The starting design was a 75-residue minibinder that sat mainly against the loops of a bacterial protein-tyrosine-phosphatase.

Target: MLSFFKNKVSITTLFTNEFVDIHSHLLPGIDDGSKNMDETIALIKKMRGYGIQNFIITPHIMEGVWENSIDTILPKLTALKSELESHNLTDISIRAAAEYMLDSNFNRLLEQQQLLPLKDTKILIEMSYINPPVNLYEILFNIQIAGYQPILAHPERYSFFHKKHNEYAKLKEAGCLFQLNLLSLSNYYGKDTHKIALRLLEDNLIDFVGTDTHANRHLSYLESINNPKILKLIAPIFKNNAEFK

Starting binder: MEKVKKKLEKFLEEILEKLEVSPDGKILTFYGRTLDGKKRFIVIIEVPPGADEEDIPVYQIAFAVLQAEKAVAAQ

A model of the two together, with the target as the first chain:
């Protein structure tokens, strides 16, 4: 009973069978997310309990740190699909893409047309939290000339934009789509990030959402988002994620 | 911070000579040597704000130091 009332109040009541989570780190042992298969299954079961049935898992690809590729990602996805079947989680649809750091390796993969999109031509990208790439707008142009559509993950988390709010509109004008991290609607990433997340929603700049789930603590913070004003702001955006189904 | 420092030291072990953490844990000072051994460098990074120690972006910090090594080595 208490779980039922909690779901009717919290952000987790917004998930439907059409929703696709396009940002998570659930592949075991591949990056800073889930460490092993047991942890992955537990996270997926909990997210399934919120009503999430469709996942596109996005491990980091980051030169010098996580040297992931199609060849490291797809075998782990295959193993995960086997484990889901053995746990009778057959209502779960799962695919893999990547969260690409905009680094030299990314530029090479882009030139070679060797990217793993979320769906069709949409790719998930990120930047260093320290500073943007010097040639950010050239990179965004090159992504689009190559036939891809860039989705910038968690634009609210880049503090170097927080006092330059007009930079977000410039990114959108350059063809960049935005994926908000749902945890920013809590205080998990701090009050400044929270304020920017709300402002981006109020300005109608956010295209998609994602959980960016790495561990159980992230799901606990997700459950805590219950402010009616926030739920009203974010609810229309949840429907956009059905595009990735 | 001990877990964060240990992870950074492991990622940077080929180039890192010393890592200092300020008393409040907000400033990291990396003392390194380029991979070819010819140059030394210092990187000072302010830790980006996070919810708790487990969510400090260790890998983003390591990436920034590795990029600095590449830039110094190319000089």
């Amino acid at each position: 009973m208490l779980s039922f009332f909690k779901n009717k109040v919290s952000i987790t009541t917004l998930f439907t069978n059409e929703f696709v989570d396009i940002h998570s780190h659930l592949l075991p042992g591949i990056d800073d997310g889930s460490k092993n298969m047991d942890e992955t299954i537990a996270l997926i079961k909990k997210m399934r309990g919120y009503g999430i049935q469709n996942f596109i898992i996005t491990p980091h690809i980051m030169e010098g740190v996580w040297e992931n590729s199609i060849d490291t990602i797809l075998p782990k996805l295959t193993a995960l699909k086997s484990e889901l079947e053995s746990h009778n989680l057959t209502d779960i649809s799962i695919r893999a893409a990547a969260e690409y750091m905009l680094d030299s390796n990314f530029n090479r993969l882009l030139e070679q047309q060797q990217l793993l999109p979320l769906k069709d031509t949409k790719i998930l990208i990120e930047m260093s939290y320290i500073n943007p790439p010097v040639n950010l707008y050239e990179i965004l142009f090159n992504i689009q000339i190559a036939g891809y559509q860039p989705i910038l993950a968690h634009p609210e988390r880049y503090s170097f934009f927080h006092k330059k709010h007009n930079e977000y509109a410039k990114l959108k004008e350059a063809g960049c789509l935005f994926q908000l991290n749902l945890l920013s609607l809590s205080n998990y990433y701090g009050k400044d990030t929270h304020k920017i997340a709300l402002r981006l929603l109020e300005d109608n700049l956010i295209d998609f959402v994602g959980t960016d789930t790495h561990a159980n603590r992230h799901l606990s913070y997700l459950e805590s988002i219950n402010n009616p004003k926030i739920l009203k702001l974010i609810a229309p955006i949840f429907k956009n994620n059905a595009e990735f189904k | 911070m001990e877990k964060v420092k240990k992870k950074l030291e492991k990622f940077l072990e080929e180039i890192l000579e010393k890592l200092e953490v300020s008393p409040d844990g907000k400033i990291l000072t990396f003392y390194g040597r380029t991979l070819d051994g010819k140059k030394r460098f210092i990187v000072i990074i302010e830790v980006p704000p996070g919810a708790d120690e487990e969510d400090i972006p260790v890998y983003q910090i390591a990436f920034a130091v590795l990029q600095a090594e590449k830039a110094v080595a190319a000089q």

The binder's second helix supplied much of the interface: Y59 lay against target D32, V65 and W66, Q60 hydrogen-bonded to target E126 and the Y129 backbone, and F63 rested on target M62, M101 and D103. In the preceding loop, D55 formed a salt bridge with target R217. All structures and binding changes described here were computed, not measured.

## Variant 1: Y59G

Introducing Y59G into the binder greatly raised its predicted affinity. Glycine only grazed target M62, V65 and W66, and binder Q60 lost both hydrogen bonds. However, binder F11 now reached target W66, and Q60 met target M62, suggesting that the tyrosine had obstructed a closer fit. This became the baseline.

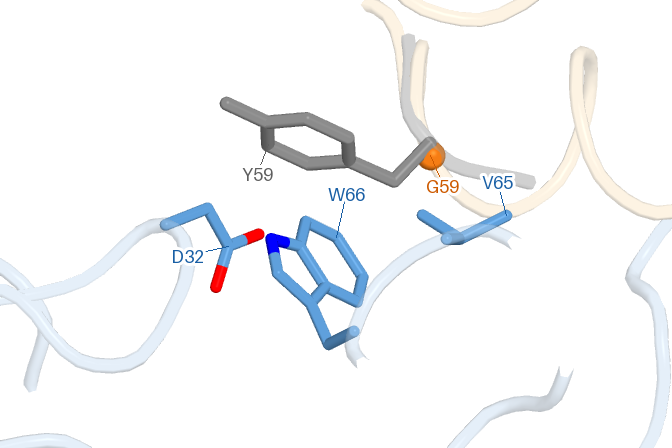
Y59G beside target D32, V65 and W66, with the old side chain gray, the new orange and target residues blue. Throughout, dashed lines are the polar contacts of just the one model drawn; only those that persist from model to model count as bonds in the text.

## Variant 2: D55M and K70Y

Together, D55M and K70Y sharply weakened predicted binding. Binder D55 had hydrogen-bonded to target Y188, and helical K70 had paired with target E63. The variant had no reliable pose; losing either polar contact could have contributed.

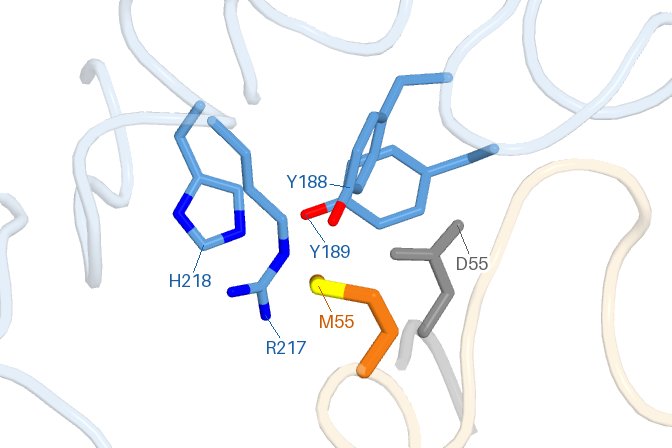
D55M near target Y188, Y189, R217 and H218.

## Variant 3: G59F

Relative to the baseline, G59F made the modelled interaction much weaker. The binder could not be placed confidently, plausibly because a ring again crowded target V65 and W66.

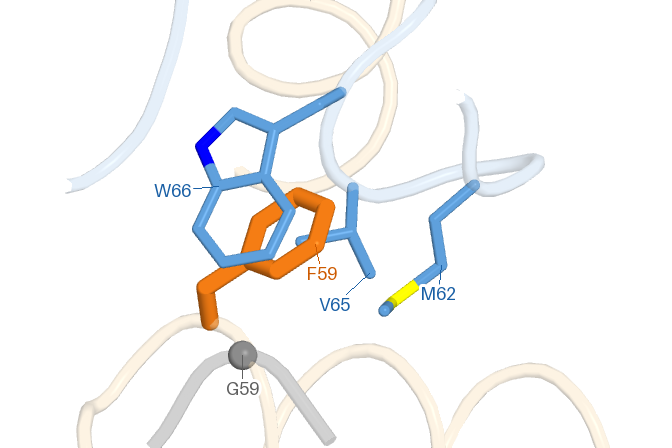
G59F, overlaid on the baseline pose, beside target M62, V65 and W66.

## Variant 4: G59F and Q60I

Introducing G59F with Q60I greatly lowered expected affinity. Binder Q60 had touched target M62 and Y129, but no dependable pose remained. Since G59F alone was similarly damaging, the isoleucine's effect was unresolved.

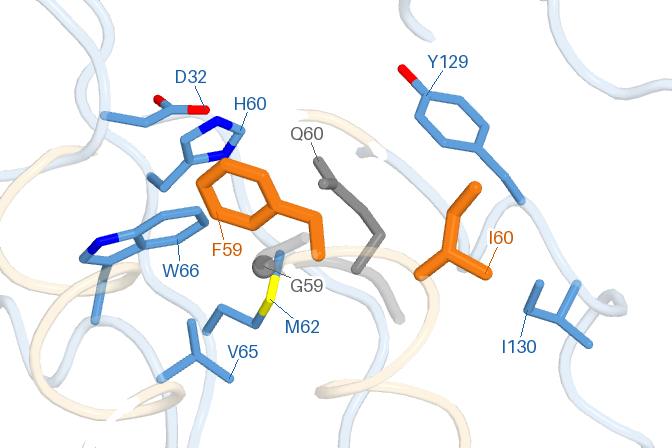
G59F and Q60I, overlaid on the baseline pose, near target M62, V65, W66 and Y129.

## Variant 5: P57V

The loop edit P57V severely weakened computed binding. Proline had rested against target Y129, whereas the valine variant's placement was uncertain. Proline's ring may have both fitted that tyrosine and constrained the backbone leading into the helix.

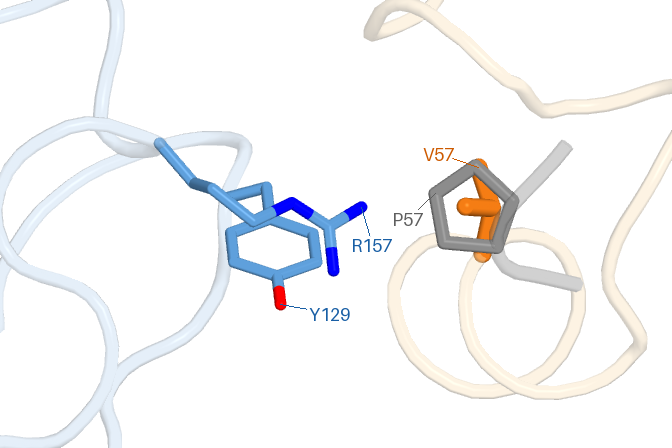
P57V beside target Y129 and R157.

## Variant 6: G50V

Compared with the baseline, G50V made the predicted interaction stronger. This loop glycine had lacked a steady partner, while valine packed against target Y189. Binder P49 also gained contact with target Y189 and G190, and binder A51 formed a backbone-to-backbone hydrogen bond with target Y188. A small hydrophobic anchor apparently settled the surrounding loop. G50V joined Y59G in the baseline.

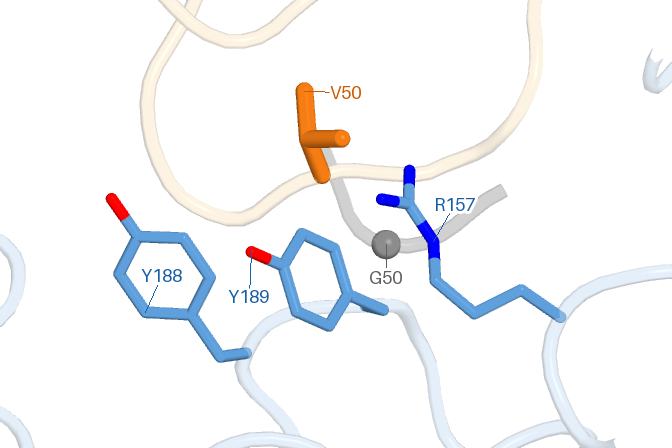
G50V near target R157, Y188 and Y189, with the previous binder overlaid on the new pose.

## Variant 7: G59I

Introducing G59I steeply lowered predicted affinity. Isoleucine pressed against target V65 and W66, which glycine had only brushed, but binder F11, D55 and Q60 lost their packing with target V65, H218 and M62, respectively. Local bulk seemed to cost contact across the interface.

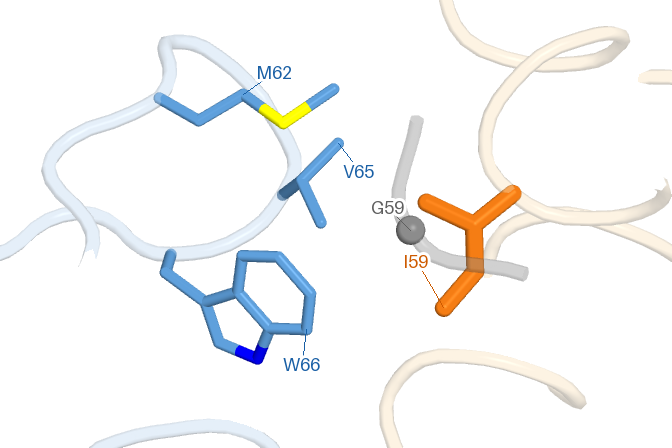
G59I beside target M62, V65 and W66.

## Variant 8: D55Q

D55Q in the binder's loop weakened modelled binding. Glutamine still touched target Y188 and H218 but lost aspartate's hydrogen bonds to both, along with its salt bridge to target R217. Binder D52 paired with R217 instead, while binder P49 left target G190. Packing alone apparently could not replace the carboxylate.

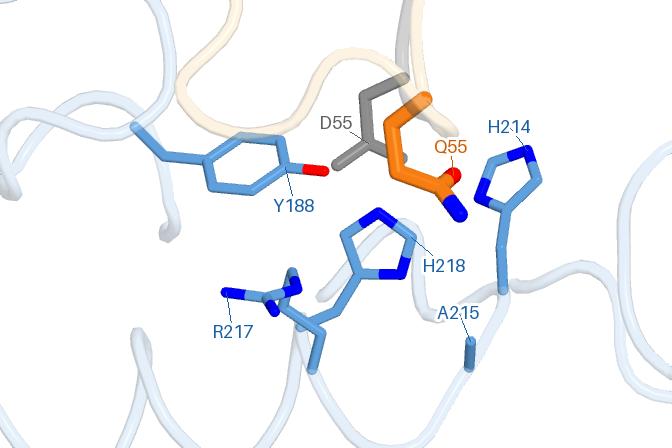
D55Q among target Y188, R217 and H218.

## Variant 9: A51F and D55H

Against the baseline, A51F with D55H made the computed interaction far weaker. Binder F51 lost alanine's backbone hydrogen bond to target Y188 and merely skimmed target N187. Binder H55 still bonded to Y188 but lost target H218 and R217, and binder P49 left target Y189 and G190. The loop seemed to loosen, though neither edit could be singled out.

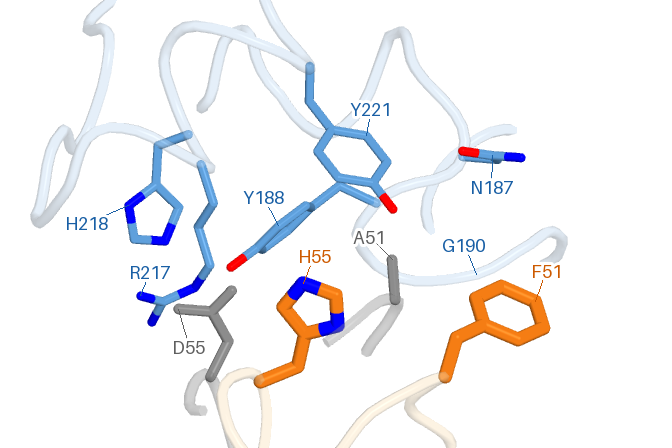
A51F and D55H near target N187, Y188, R217 and H218.

## Variant 10: F63D

Placing F63D in the second helix lowered expected affinity. Aspartate kept contact with target M62 and M101, lost target S128, and brought a negative charge close to target D103. Repulsion and reduced hydrophobic surface probably both mattered.

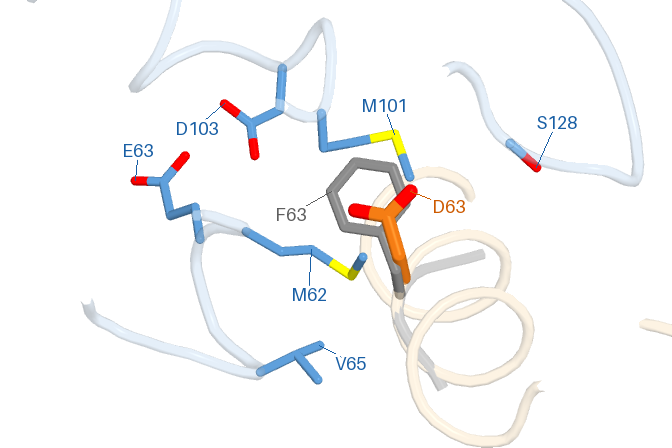
F63D among target M62, M101, D103 and S128.

## Variant 11: A62G and F63Y

The helix edits A62G and F63Y weakened predicted binding. Binder position 62 lost its faint contact with target V65, while tyrosine kept most of phenylalanine's partners, exchanging target S128 for V65. These contacts did not clearly explain the decline; glycine may have destabilized the helix, or the hydroxyl may have fitted poorly.

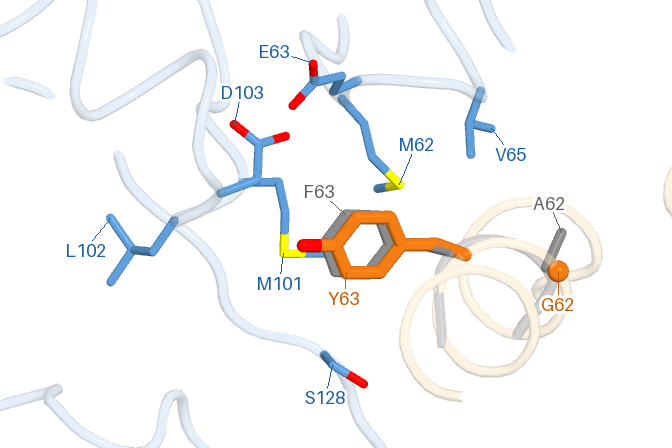
A62G and F63Y near target M62, V65, M101, D103 and S128.

## Variant 12: P49Y and V50W

Relative to the baseline, P49Y with V50W left the modelled interaction about as strong. Binder Y49 and W50 hydrogen-bonded to the backbones of target K191 and Y189, respectively, and binder E54's backbone bonded to target R217. Meanwhile, binder A51 lost target Y188, and binder I45 lost target I130. Gains and losses seemed to cancel, and neither edit was kept.

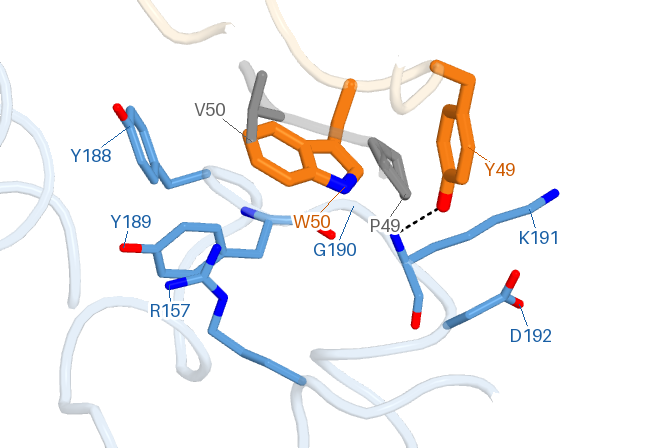
P49Y and V50W beside target Y188, Y189, G190 and K191.

## Variant 13: F11R and Q60A

Introducing F11R with Q60A greatly reduced computed affinity, leaving no trustworthy pose. Binder F11, in the first helix, had covered target V65 and W66, while baseline Q60 had regained its hydrogen bond to target E126. Either putting charge against a hydrophobic patch or removing that bond could have been responsible.

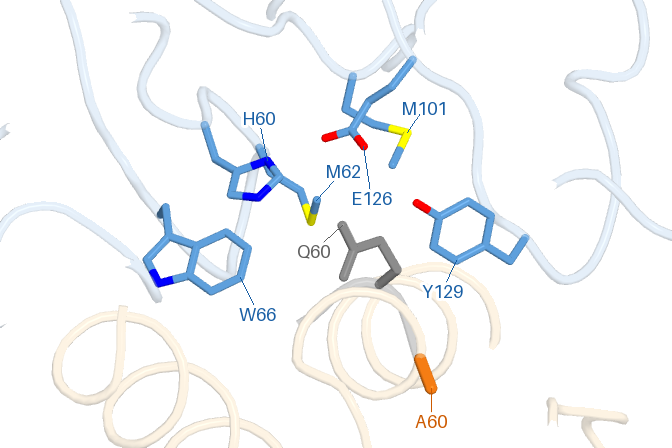
Q60A, overlaid on the baseline pose, near target M62, E126 and Y129.

## Variant 14: Q60R

The helix edit Q60R weakened predicted binding. Arginine formed salt bridges with target E99 and E126, but lost glutamine's packing on target M62 and approached the positively charged target R157. Those costs may have outweighed the new charge pairs.

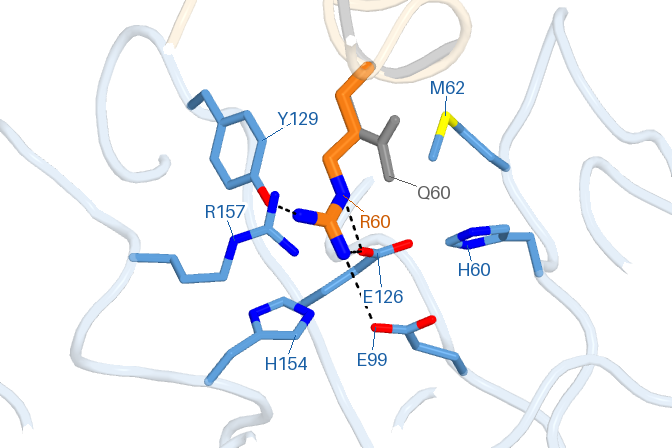
Q60R among target M62, E99, E126, Y129 and R157.

## Variant 15: I45L and G59L

Compared with the baseline, I45L with G59L made the expected interaction much weaker. Binder I45, in the third strand, had touched target I130; the variant's contacts could not be assigned reliably. Crowding by L59 would fit the earlier results, although this pair did not isolate it.

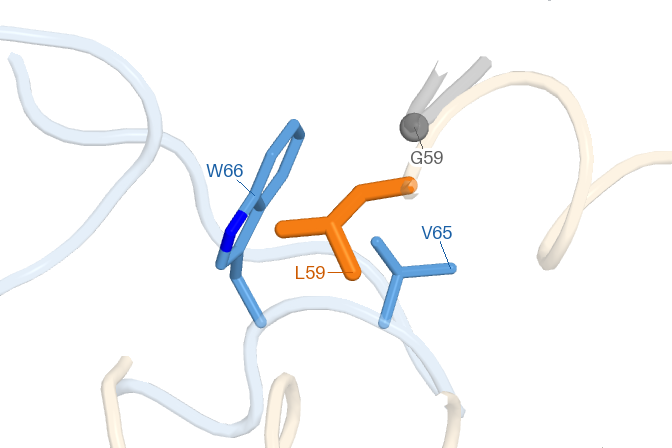
G59L, overlaid on the baseline pose, beside target V65 and W66.

## Variant 16: Q60H and A64D

Introducing Q60H with A64D raised predicted affinity. Histidine preserved glutamine's contacts with target M62 and Y129 and its hydrogen bond to target E126, and also packed against that glutamate. Aspartate retained alanine's contact with target I130 and added a hydrogen bond to target S128. Either edit might have supplied the gain, and both were kept.

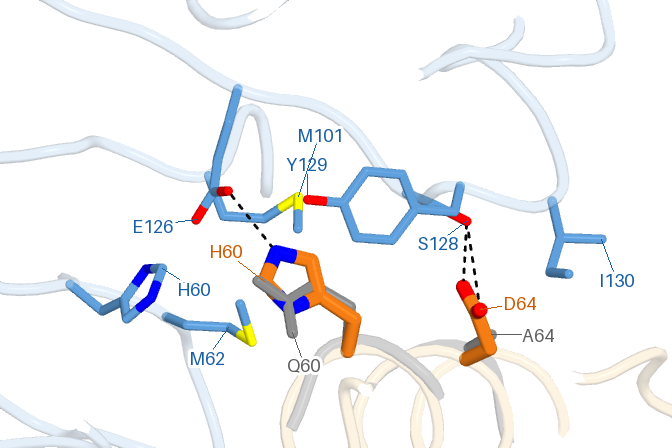
Q60H and A64D among target M62, E126, S128, Y129 and I130.

## What the predictions favored

The best design combined G50V, Y59G, Q60H and A64D. Its interface was confidently modelled, and its predicted binding was far stronger than the starting design's.

Final binder: MEKVKKKLEKFLEEILEKLEVSPDGKILTFYGRTLDGKKRFIVIIEVPPVADEEDIPVGHIAFDVLQAEKAVAAQ

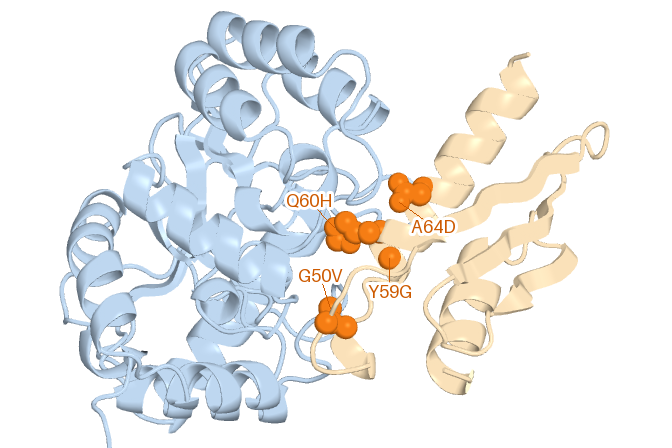
The final complex, with the target pale blue, the binder pale orange and side chains changed from the start as orange spheres.

Along the binder's second helix, the predictions favored glycine at 59, apparently leaving room for binder F11 against target V65 and W66. They preferred phenylalanine at 63 against target M62 and M101, and histidine at 60 together with aspartate at 64, hydrogen-bonding to target E126 and S128.

In the binder's loop, they favored a hydrophobic residue at 50 against target Y189, proline at 57 against target Y129, and aspartate at 55 linking target Y188, R217 and H218. They argued against bulk at 59, arginine at 60, negative charge at 63, and giving up the carboxylate at 55.